# Designing a nanobody against a DUF5678 domain-containing protein

The target was a DUF5678 domain-containing protein from Candidatus Curtissbacteria.

Target sequence: MVENARQRAMESFRQFEKDCDFRNAHLDEWHQEHGHQWVAVFQEELVATAGSKQKLYEELEVKGISKKEAVRAKLGVPRTIPH

Starting nanobody, numbered sequentially along the chain: QVQLQESGGGLVQAGGSLRLSCAASGINVSSSYWAWYRQTPGKQRERIAIITSGGITDYVDSVKGRFTISRDDAKNTMYLQMNSLIPEDTAVYYCNLAVFSDDFNNYFWGRGTQVTVSS

All structures and binding effects described here, however believable, were computed and not measured.

## Step 1: Y107R

The replacement Y107R, in CDR3, was predicted to be neutral, and the starting design remained the incumbent. The binder's Tyr107 had rested against the target's Phe16, Glu17 and Cys20 and hydrogen-bonded to Asp21. Arginine kept that packing and formed salt bridges with Glu17 and Asp21. Exposed charges give up water to pair, which may explain why this brought no advantage.

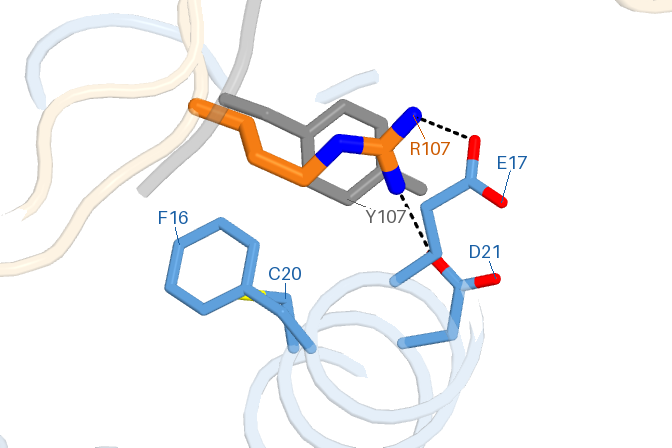
Y107R beside target Phe16, Glu17, Cys20 and Asp21, with the old side chain gray, the new one orange and target residues blue. The close-ups each come from a single predicted structure, whose polar contacts are dashed; the text goes by what most predictions agree on, which may be fewer bonds.

## Step 2: I50R

With I50R, in CDR2, the nanobody was predicted to bind more weakly. Ile50 had lain against the target's Met10 and Phe13, whereas the variant could not be placed reliably. A charged group was probably a poor partner for this nonpolar patch.

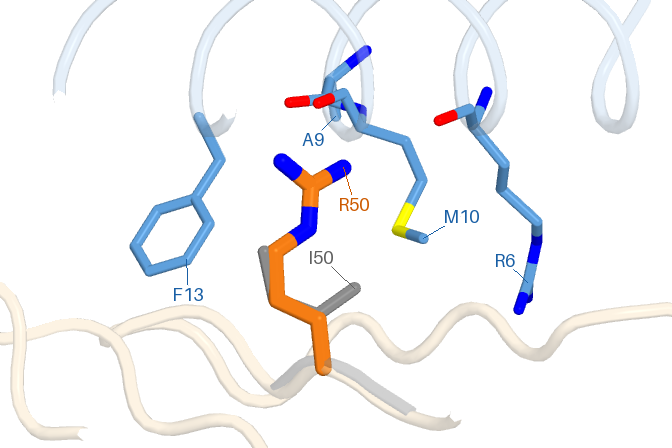
I50R, laid onto the earlier design's pose, near target Arg6, Ala9, Met10 and Phe13.

## Step 3: Y33I

Y33I, in CDR1, was inferior by the score. Tyr33 had leaned on the target's Phe13, and with isoleucine the binding arrangement became uncertain. Hydrophobicity alone seemed insufficient, perhaps because a short, branched side chain cannot offer a ring's broad face.

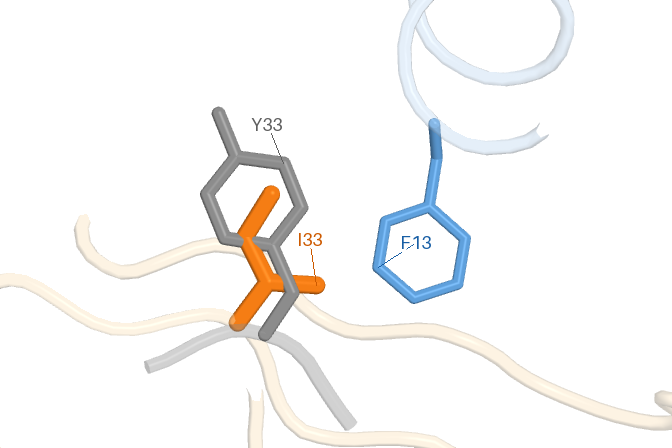
Y33I next to target Phe13.

## Step 4: Y107E

Y107E gave a predicted gain and became the incumbent. Glutamate kept tyrosine's packing against the target's Phe16 and Cys20, gave up the contacts with Glu17 and Asp21, and formed a salt bridge with Arg23. The pose shifted: the binder's framework Arg45 now touched the target's Pro82 and hydrogen-bonded to its backbone, while binder Asp58 paired with target Arg6.

Arginine at 107 had also made salt bridges, so ion pairing alone was an unlikely explanation. The benefit may have come from the particular partner, Arg23, and the accompanying pose.

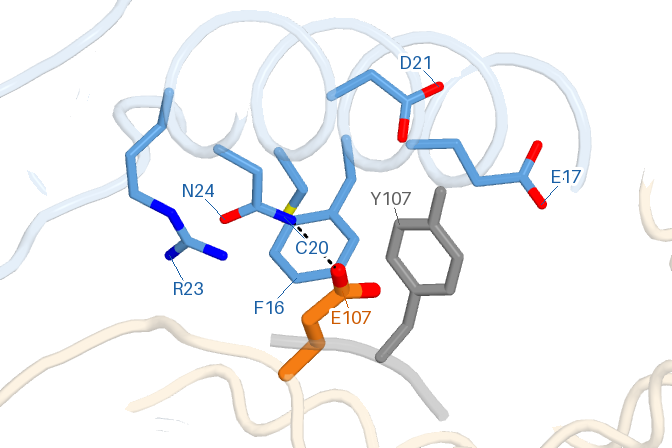
Y107E among target Phe16, Glu17, Cys20, Asp21, Arg23 and Asn24.

## Step 5: I56E

The CDR2 replacement I56E was predicted to be deleterious. Ile56 had contacted the target's Ala5 and Arg6; glutamate touched only Arg6, without forming a salt bridge. The binder's Phe104 gained contact with target Trp38, but Arg45 lost its packing against target Pro82, and other CDR3 contacts loosened. Nonpolar contact apparently mattered more here than an opposite charge near arginine.

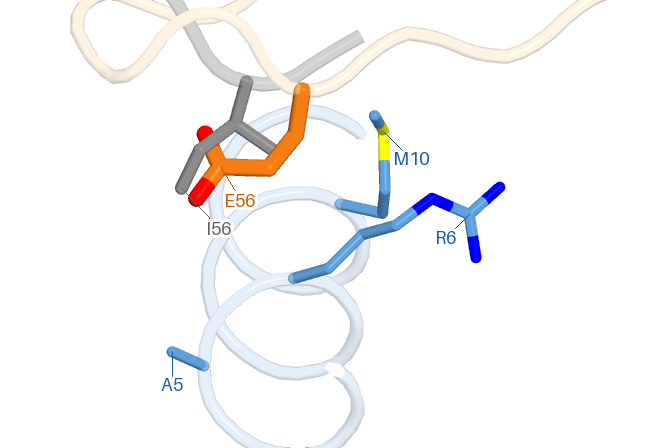
I56E near target Ala5, Arg6 and Met10.

## Step 6: Y33E

Y33E made the nanobody far less likely to bind, by the model. Tyrosine's contact with the target's Phe13 gave way to a complex with no dependable geometry. Like isoleucine, glutamate removed the ring, and placing a charge beside a nonpolar surface plausibly made the penalty larger.

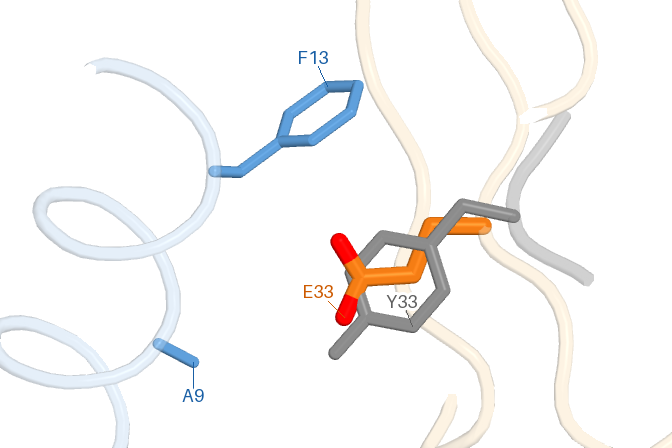
Y33E beside target Ala9 and Phe13.

## Step 7: F104Y

F104Y, in CDR3, was superior by the score and was carried forward. Phe104 had made a backbone hydrogen bond to the target's Arg72, which tyrosine only grazed. The binder's Asn106 gained packing against target Phe16 and Val71, and its Tyr37 against target Glu17. Meanwhile, binder Ile56, Asp102 and Asp103 lost contacts with target Ala5, Lys68 and Tyr57, respectively. The added hydroxyl may have altered how the loop settled, but the contacts offered no clear explanation.

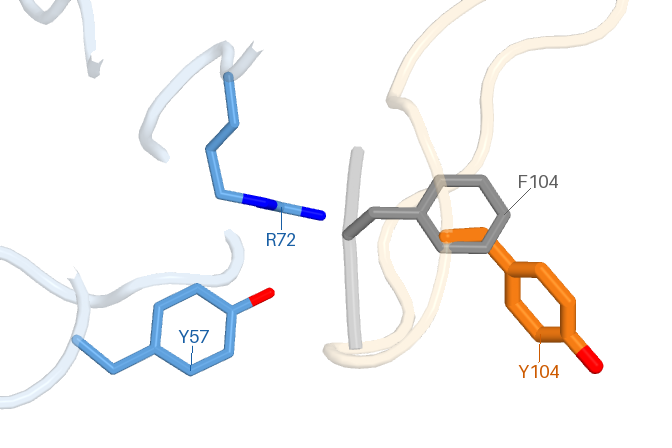
F104Y near target Tyr57 and Arg72.

## Step 8: F100I

A predicted loss followed F100I, in CDR3. Phe100 had sat against the target's Phe16, whereas isoleucine touched Lys68 instead. The binder's Asn106 also lost its contacts with target Val71 and the Arg72 backbone. A side chain branched close to the backbone may have lacked the reach or shape to cover Phe16.

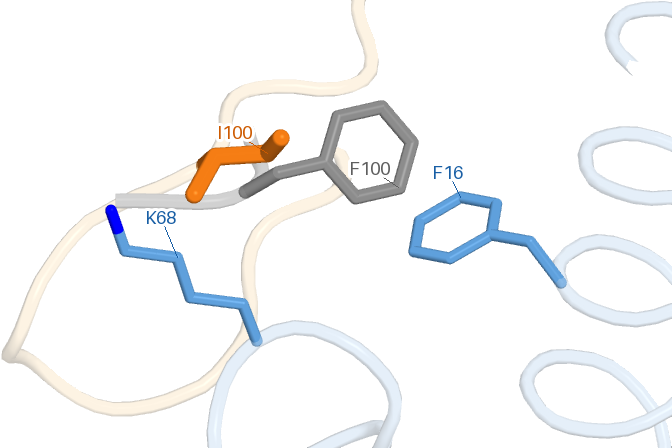
F100I with target Phe16 and Lys68.

## Step 9: N106Y

The variant carrying N106Y, in CDR3, was predicted to bind much more weakly. Asn106 had nestled against the target's Phe16, Val71 and Arg72, hydrogen-bonding to the Arg72 backbone. With tyrosine, no trustworthy pose emerged. The ring was possibly too bulky for a space that had held a small polar group.

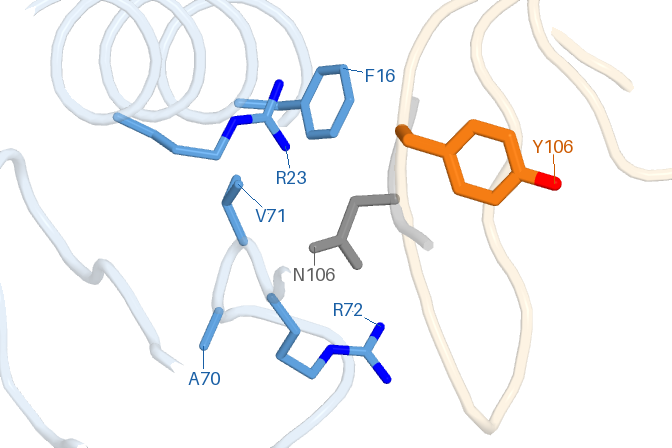
N106Y amid target Phe16, Arg23, Ala70, Val71 and Arg72.

## Step 10: N106D

N106D produced a large predicted gain and became the incumbent. Aspartate exchanged asparagine's contacts with the target's Phe16, Val71 and Arg72 for salt bridges with Arg23 and Arg79. In addition, binder Phe100 reached target Phe13, and binder Asn105 hydrogen-bonded to the backbone of target Lys68 and Ala70, although Tyr37 lost its packing against target Glu17. Aspartate is nearly the same size as asparagine, so the likely advantage was a compact negative charge within reach of the arginines.

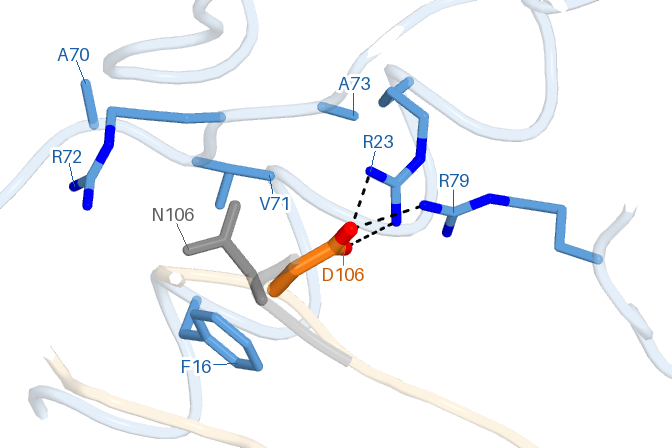
N106D with target Phe16, Arg23, Ala70, Val71, Arg72, Ala73 and Arg79.

## Step 11: T57P

T57P, in CDR2, left predicted binding essentially unchanged and was not adopted. Thr57 had only brushed the target's Arg6, while proline made a backbone hydrogen bond to it. Such a bond uses the carbonyl oxygen, which every residue has, and this peripheral side chain seemed to matter little.

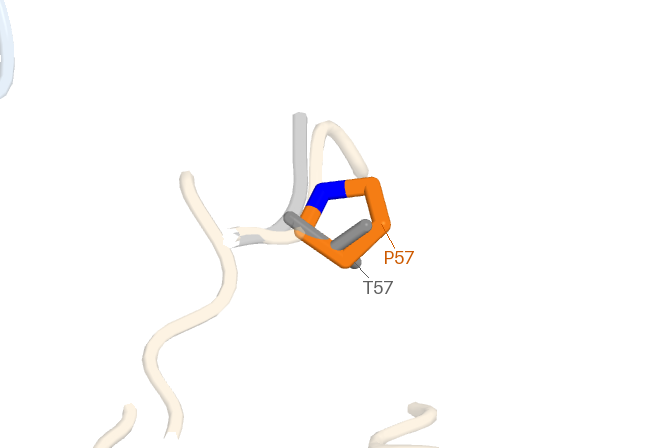
T57P, with no target residue near enough to be drawn.

## Step 12: S101L

By the model, the CDR3 replacement S101L made binding less likely. Ser101 had formed a backbone hydrogen bond to the target's Arg72, but leucine had no consistent partner. The neighboring Asp102 lost its backbone bonds to target Tyr57 and Arg72, though Asp103 picked one up to Tyr57. Serine may have supported a loop shape that the larger, nonpolar leucine disturbed.

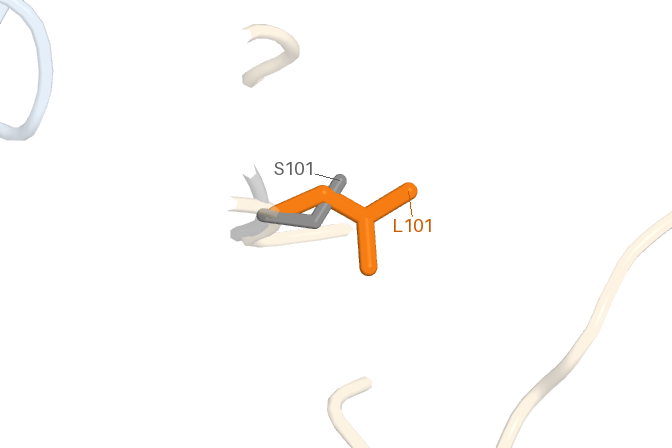
S101L, with no target residue in drawing range.

## Step 13: E107Y

E107Y, which restored the starting residue, was far inferior by the score. Glu107 had paired with the target's Arg23 and hydrogen-bonded to Asn24, despite lying near the like-charged Asp21. Tyrosine kept the packing against Phe16 and Cys20, but touched and hydrogen-bonded to Glu17 in place of those polar partners. The pose shifted, and the binder's framework Gln39 and Arg45 lost hold of target His83 and Pro82.

The loss was more pronounced than the gain in step 4, suggesting that glutamate's value depended on the replacements adopted since.

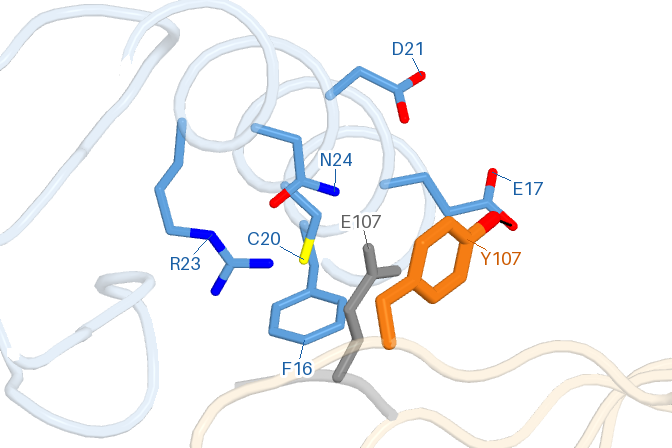
E107Y among target Phe16, Glu17, Cys20, Asp21, Arg23 and Asn24.

## Step 14: F100W

F100W was predicted to be deleterious. Tryptophan contacted the target's Phe13 and Phe16 just as phenylalanine had, while the binder's Asp103 lost its salt bridge with target Lys53. The larger ring may have strained the fit, though the contacts did not establish a cause.

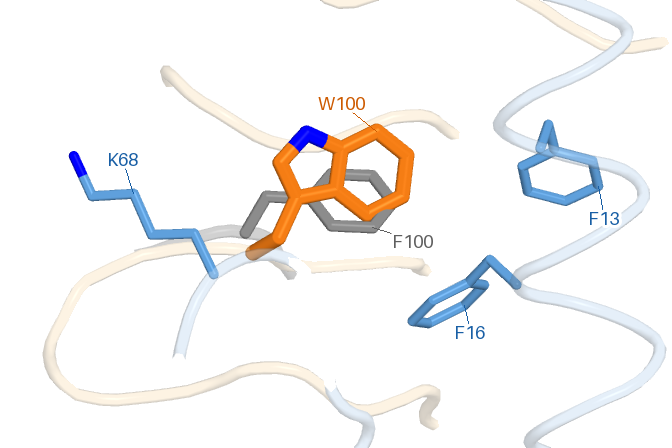
F100W near target Phe13, Phe16 and Lys68.

## Step 15: N105Y

N105Y, in CDR3, scored about level with the incumbent, which was retained. Asn105 had hydrogen-bonded to the backbone of the target's Lys68 and Ala70 and touched Ala70 and Val71. Tyrosine dropped those bonds but extended the packing to Phe16, Lys68 and Glu69, preserving the backbone-to-backbone bond with Arg72. Binder Ser101 and Asp103 lost their links to target Arg72 and Lys53. Broader packing apparently just offset the lost polar contacts.

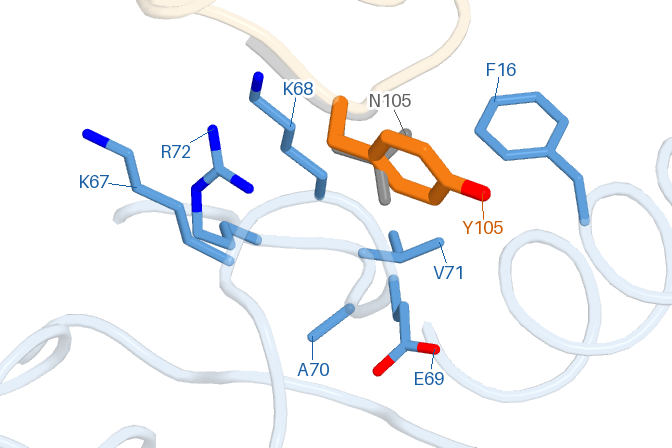
N105Y against target Phe16 and the stretch from Lys67 to Arg72.

## Step 16: F100M

F100M brought neither a predicted gain nor a loss, and Phe100 stayed. Methionine retained contact with the target's Phe16 but not Phe13, while binder Asp102 and Asn105 gained contacts with target Lys67. Its flexible, unbranched chain may have fitted where isoleucine and tryptophan had fitted poorly. The salt bridge from binder Asp103 to target Lys53 disappeared here too, so its loss alone was unlikely to explain the tryptophan result.

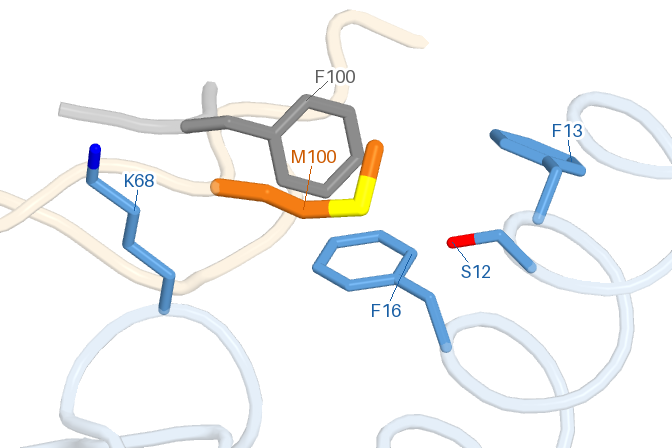
F100M with target Ser12, Phe13, Phe16 and Lys68.

## Step 17: N105D

With N105D, the nanobody was predicted to bind more weakly. Aspartate lost asparagine's contacts with the target's Lys68, Ala70 and Val71, and made only glancing contact with Arg72 and Arg79. The binder's Asp102 also lost its backbone bonds to target Tyr57 and Arg72. Unlike asparagine, an ionized aspartate side chain cannot donate hydrogen bonds to backbone carbonyls, and it lacks tyrosine's compensating surface. That may be why the replacement favored at 106 was unfavorable one position away.

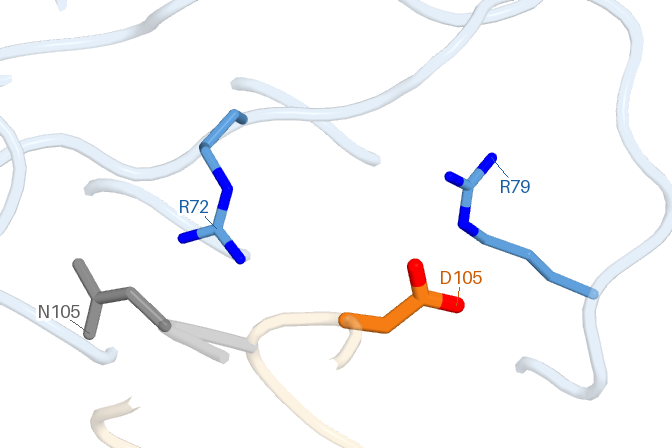
N105D near target Arg72 and Arg79, with the old binder laid onto the new pose.

## Step 18: E107I

E107I caused a large predicted loss. Isoleucine lay against the target's Phe16, Glu17 and Cys20 but lacked glutamate's bonds to Arg23 and Asn24. Although binder Asn105 gained contacts, the framework again lost its grip on target Pro82 and His83. As with tyrosine, packing seemed unable to substitute for the acidic group.

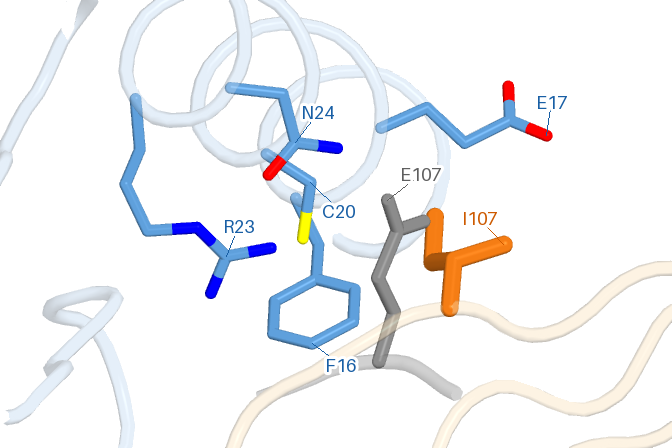
E107I beside target Phe16, Glu17, Cys20, Arg23 and Asn24.

## The resulting design

The best design combined F104Y, N106D and Y107E. It was predicted to bind much more tightly than the starting nanobody, with a confidently modelled interface.

Final sequence: QVQLQESGGGLVQAGGSLRLSCAASGINVSSSYWAWYRQTPGKQRERIAIITSGGITDYVDSVKGRFTISRDDAKNTMYLQMNSLIPEDTAVYYCNLAVFSDDYNDEFWGRGTQVTVSS

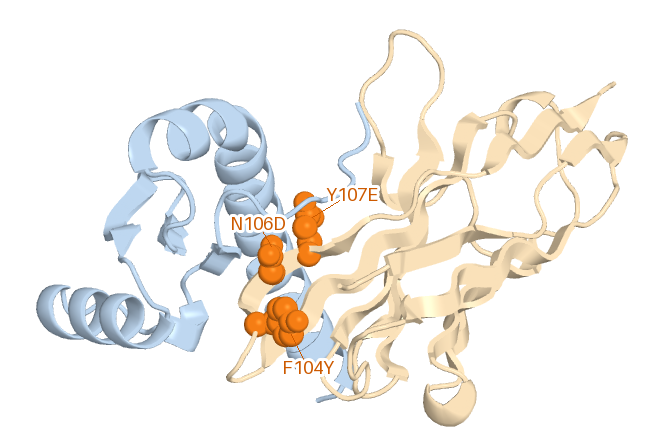
The final complex, with the target pale blue, the binder pale orange and the side chains that differ from the start as orange spheres.

## What this target wants from a binder

The predictions favored acidic residues at binder positions 106 and 107: aspartate facing the target's Arg23 and Arg79, and glutamate reaching Arg23 and Asn24. Glu107 went along with framework contacts to the target's tail, which in the final design joined Gln39, Arg45, Tyr94 and Trp109 to target Thr80, Pro82 and His83. Tyrosine at 106, and tyrosine or isoleucine at 107, were strongly disfavored.

Over the target's Met10, Phe13 and Phe16, the predictions favored well-fitted nonpolar surfaces: tyrosine at 33, isoleucine at 50, and phenylalanine or methionine at 100. Isoleucine and tryptophan fared worse at 100, as did isoleucine at 33. Along the target's Lys68 to Arg72, the favored CDR3 kept serine at 101 and asparagine or tyrosine at 105, with tyrosine preferred at 104 for unclear reasons.

Charge was predicted to help only in particular places. The model argued against glutamate at 33 or 56, arginine at 50 and aspartate at 105, where each displaced a residue that had packed against the target.